How does an antibody grip a surface that mixes long, positively charged side chains with a helix presenting glycines and a tyrosine? Charges need partners to compensate for the water they lose, while the helix calls for a match in shape. This is the problem posed by our target, a transposase IS200-like domain-containing protein. All structures here are computed, and every outcome comes from comparing predictions, not measurements.

The target sequence is: MSIRVYSEINLHITWHTKDSLPFINAELRPKLYAFVKNKIVETDGVFFHGIGGIETHVHIAVSVRPSLHLDEWIGQLKGSSSYAMGKRLQWQHGYGVVSFGTRDLPWVLDYIKNQEEHHKRGLIHERLERIGE

The starting antibody Fv, numbered sequentially along each chain, is: VH: EVQLLESGGGLVQPGGSLRLSCAASGFKFSYYFMDWVRQAPGKGLEWVSGINDDDTIKVYADSVKGRFTISRDNSKNTLYLQMNSLRAEDTAVYYCTRDSFGDPYERPVWGQGTTVTVSS VL: DIQMTQSPSSLSASVGDRVTITCQASQDVISEFNWYQQKPGKAPKLLIYDASHLQTGVPSRFSGSGSGTDFTFTISSLQPEDIATYYCQQDDGYKETFGGGTKVEIK

This Fv is our first baseline, the best design so far. Its heavy chain covers the target helix from E72 to Y83, while acidic residues from both chains pair with target K18, K39, K87 and R88.

We begin in CDR-H3 with heavy-chain F101P+D103G. F101 rests on target G75 and G79, while D103 grazes target I74, G75, H93 and Y95. The binder is predicted to be far looser than the baseline, which stays. No reliable pose emerges. Proline restricts a backbone and glycine frees it, so the loop may change shape, but neither substitution can be blamed alone.

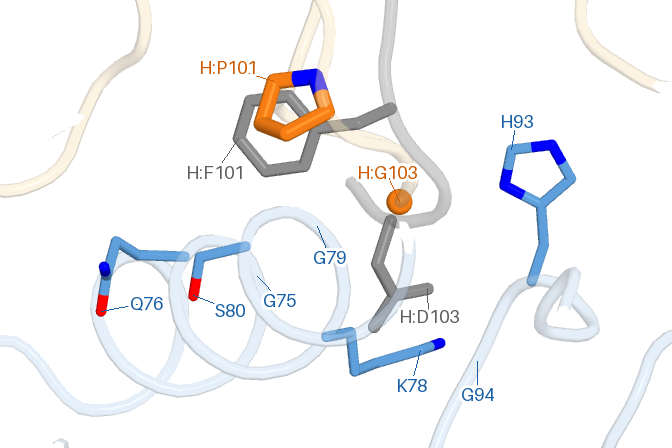
Heavy-chain F101P+D103G near target G75, G79 and H93, with old side chains gray, new ones orange and target residues blue. Dashes in these pictures mark polar contacts in a single prediction; the text follows the consensus of the predictions, so the two can differ.

The next design is heavy-chain Y31I+F101N. Y31, in CDR-H1, lies against target E72 and Q76, and F101 covers the helix glycines. With these substitutions, predicted binding is better, and the pair enters the baseline. I31 keeps the Q76 contact, while N101 only brushes the glycines. Heavy-chain P104 now meets target W91, and light-chain S31 loses its backbone hydrogen bond to target K18. Smaller side chains may let the loops settle differently, though we cannot divide the credit.

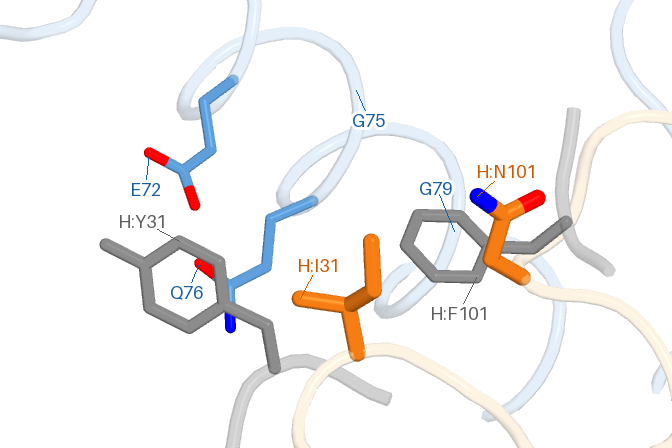
Heavy-chain Y31I+F101N beside target E72, G75, Q76 and G79.

Heavy-chain Y105H changes a CDR-H3 ring that skims target Q92 and H93. The modelled complex is about as tight as before, so Y105 stays. The histidine sits more closely against target H93, but that contact apparently brings little net benefit.

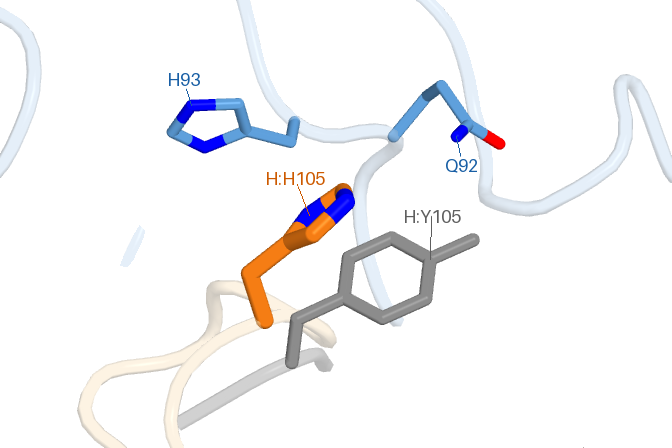
Heavy-chain Y105H beside target Q92 and H93.

Heavy-chain G50Y adds a ring in CDR-H2, where the glycine just reaches target Y83. Binding is expected to fall sharply, and we keep G50. The variant has no dependable pose. Plausibly, there is no room here for a large side chain.

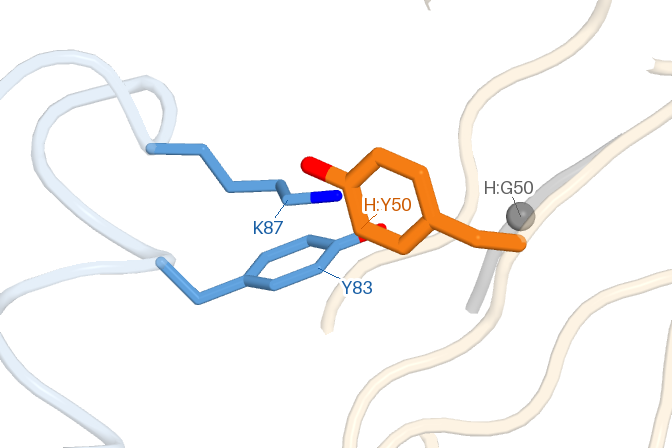
Heavy-chain G50Y near target Y83 and K87, with the designs superposed.

Light-chain I30R replaces a CDR-L1 residue nestled against target F23 and R88. Predicted affinity improves, and R30 joins the baseline. It forms a hydrogen bond to the backbone of target R88, although the two positive side chains lie close. Heavy-chain P104 loses its contact with target W91, and light-chain D91 its salt bridge to target K87. The new hydrogen bond may outweigh these costs.

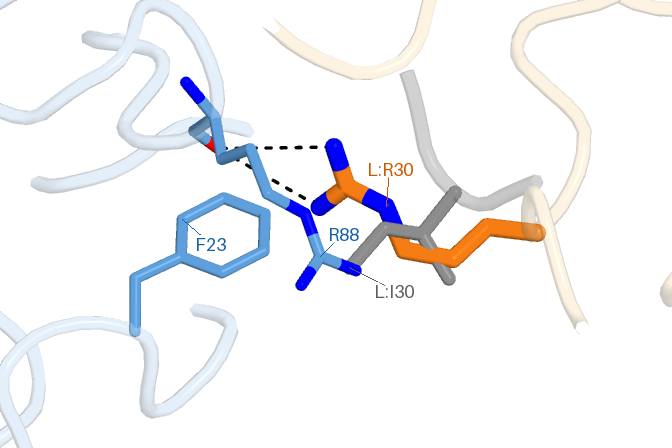
Light-chain I30R near target F23 and R88, with the designs superposed.

Light-chain R30F exchanges that arginine, with its bond to the target backbone, for an aromatic ring. This binder is predicted to be much looser, so R30 remains. The complex cannot be placed with confidence. Phenylalanine's side chain cannot donate the hydrogen bond, and since isoleucine gives a pose without one, the ring's shape may also matter.

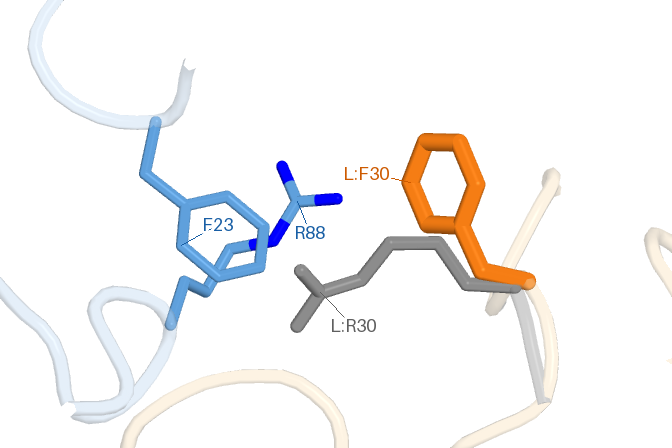
Light-chain R30F near target F23 and R88, with the designs superposed.

Heavy-chain G50K puts a flexible, charged chain on the glycine bordering target Y83. With this substitution, computed binding is far poorer, and the baseline stands. Again there is no trustworthy pose. Lysine might repel target K87, but crowding would explain both the lysine and the tyrosine results.

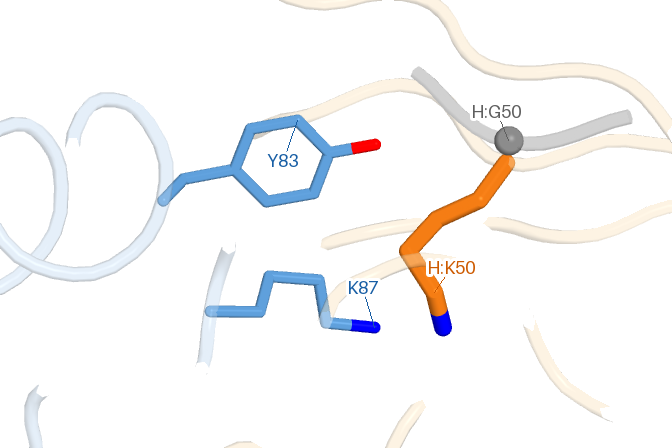
Heavy-chain G50K near target Y83 and K87, with the designs superposed.

Also in CDR-H2, heavy-chain N52K replaces an asparagine that leans on target Y83. The complex is predicted to be much looser, so we retain N52. The new contacts cannot be assigned. Lysine may be too long for this spot, or its charge may suit the basic surface poorly.

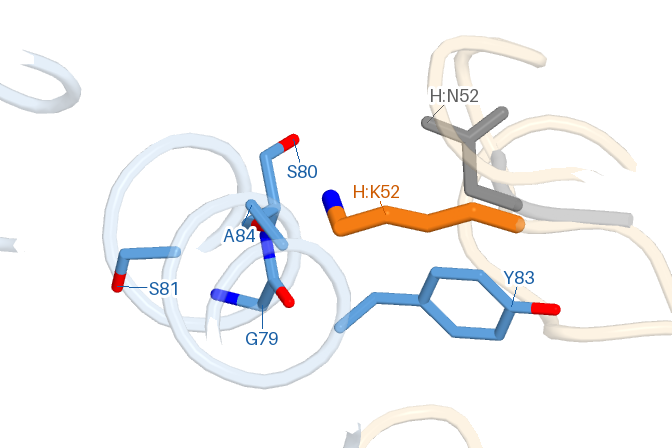
Heavy-chain N52K near target S80, Y83 and A84, with the designs superposed.

Now consider heavy-chain D53H + light-chain R30E. In the baseline, D53 of CDR-H2 hydrogen-bonds to target S80, and R30 to the backbone of target R88. Binding is expected to drop steeply, and neither substitution is kept. No convincing pose is found. Both hydrogen bonds are at risk, but this design cannot separate their effects.

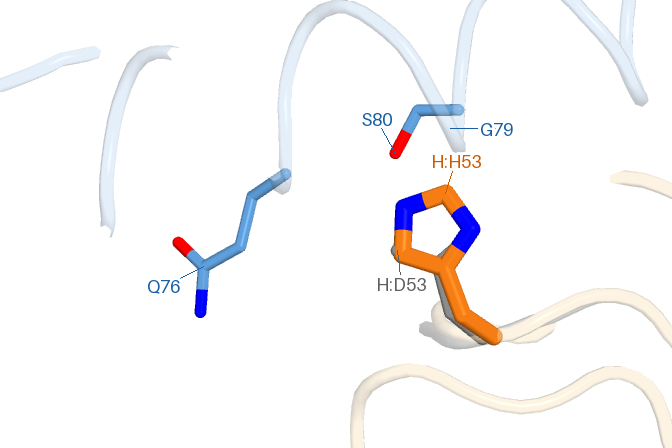
Heavy-chain D53H near target Q76, G79 and S80, with the designs superposed.

Heavy-chain N52A + light-chain D92A shortens two side chains. N52 contacts target Y83, and D92, in CDR-L3, lies against target R88 in a salt bridge. Predicted affinity is reduced, and the baseline stays. A52 still meets Y83, but A92 scarcely reaches target K87 and R88, while light-chain E32 gains a salt bridge to target K18. Losing the R88 pairing is a plausible cause, though the substitutions are not tested separately.

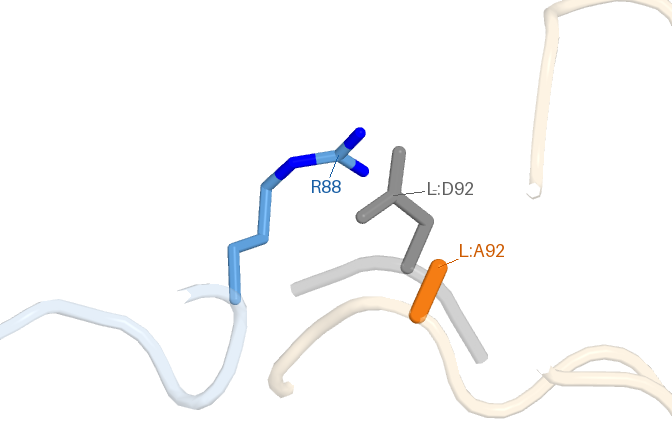
Light-chain D92A beside target R88.

Light-chain E32D+G93A alters CDR-L1 and CDR-L3. E32 hydrogen-bonds to target Q90, and G93 lightly contacts target G86, K87 and R88. The prediction is a far looser binder, and the pair is dropped. With the pose uncertain, we can only suggest that aspartate falls short of its partner, or that alanine crowds the target loop.

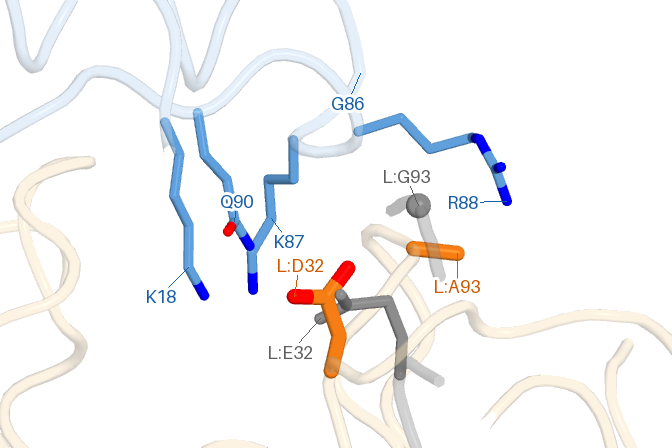
Light-chain E32D+G93A near target K18, G86, K87, R88 and Q90.

Light-chain R30E, now alone, reverses the charge of the residue bonded to the backbone of target R88. Binding is expected to be much poorer, so arginine stays. No reliable pose results. Glutamate might seem a natural partner for R88, but it cannot donate a hydrogen bond to a backbone carbonyl, a limitation it shares with phenylalanine. R30E could thus account for the earlier paired result, leaving the effect of heavy-chain D53H unknown.

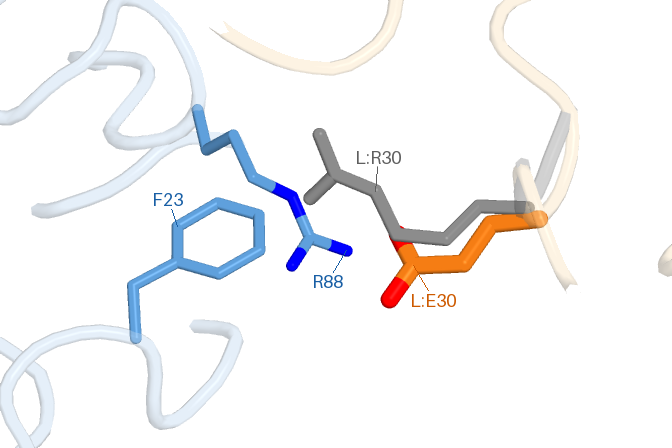
Light-chain R30E near target F23 and R88, with the designs superposed.

Heavy-chain D103I replaces a CDR-H3 aspartate that now rests on target H93 and hydrogen-bonds to it. The modelled complex is about as tight as the baseline, so D103 remains. Isoleucine contacts target K78 and H93, and this packing may offset the lost bond.

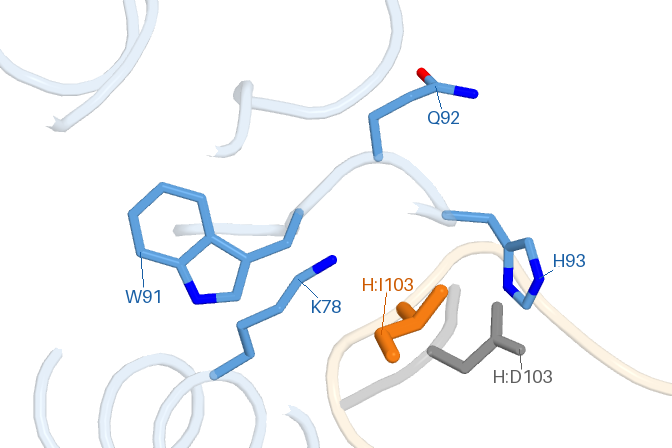
Heavy-chain D103I beside target K78, W91, Q92 and H93.

Heavy-chain F33I changes a CDR-H1 ring that touches target G79, Y83 and K87. Binding is expected to rise greatly, and this becomes the baseline. I33 keeps only the packing against Y83. Heavy-chain I31 now reaches target E72, while heavy-chain K28 loses its salt bridge there. Heavy-chain D53 trades its bond with target S80 for a hydrogen bond to Q76 and a salt bridge to K39. The smaller side chain may let neighbouring loops seat better on the helix.

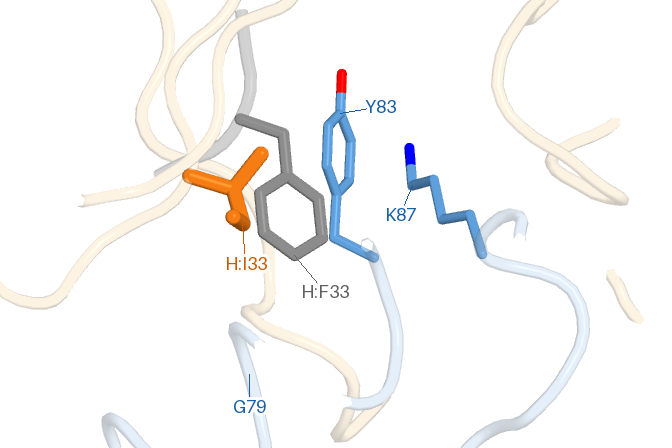
Heavy-chain F33I beside target G79, Y83 and K87.

The best design overall carries heavy-chain Y31I+F33I+F101N and light-chain I30R. Its interface is confidently modelled, and it is predicted to bind far better than the starting Fv.

Its sequence is: VH: EVQLLESGGGLVQPGGSLRLSCAASGFKFSIYIMDWVRQAPGKGLEWVSGINDDDTIKVYADSVKGRFTISRDNSKNTLYLQMNSLRAEDTAVYYCTRDSNGDPYERPVWGQGTTVTVSS VL: DIQMTQSPSSLSASVGDRVTITCQASQDVRSEFNWYQQKPGKAPKLLIYDASHLQTGVPSRFSGSGSGTDFTFTISSLQPEDIATYYCQQDDGYKETFGGGTKVEIK

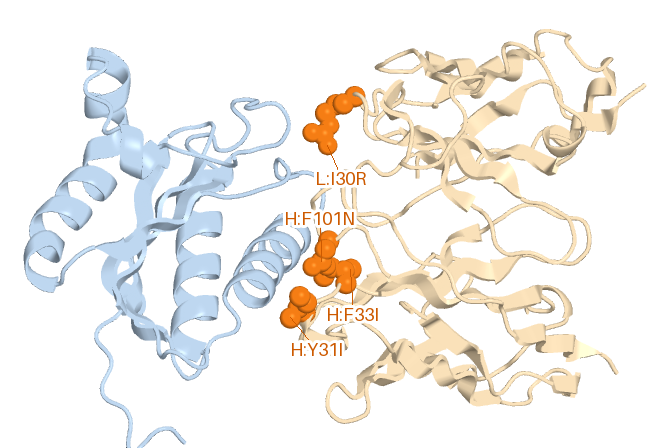
The whole final complex, with the target pale blue, the binder pale orange and side chains that differ from the start as orange spheres.

What, then, does this target want? Along its helix, the predictions favor compact side chains: isoleucine at heavy-chain 33 and, as a pair, heavy-chain I31 and N101. Target Y83 is surrounded by heavy-chain I33, N52 and I57 and light-chain Y94.

The target's basic residues are met by acids: K87 by heavy-chain D99 and light-chain D91 and E96, R88 by light-chain D92, K18 by light-chain E32 and D50, and K39 by heavy-chain D53 and D54. These pairings are modelled but not individually tested. At light-chain 30, arginine is favored, probably as a hydrogen-bond donor to the target backbone. Heavy-chain 103 and 105 tolerate the substitutions tried singly there.

The predictions argue against bulk at heavy-chain 50, lysine at heavy-chain 52, and phenylalanine or glutamate at light-chain 30. They also disfavor, as combinations, heavy-chain F101P+D103G, light-chain E32D+G93A, and heavy-chain N52A + light-chain D92A.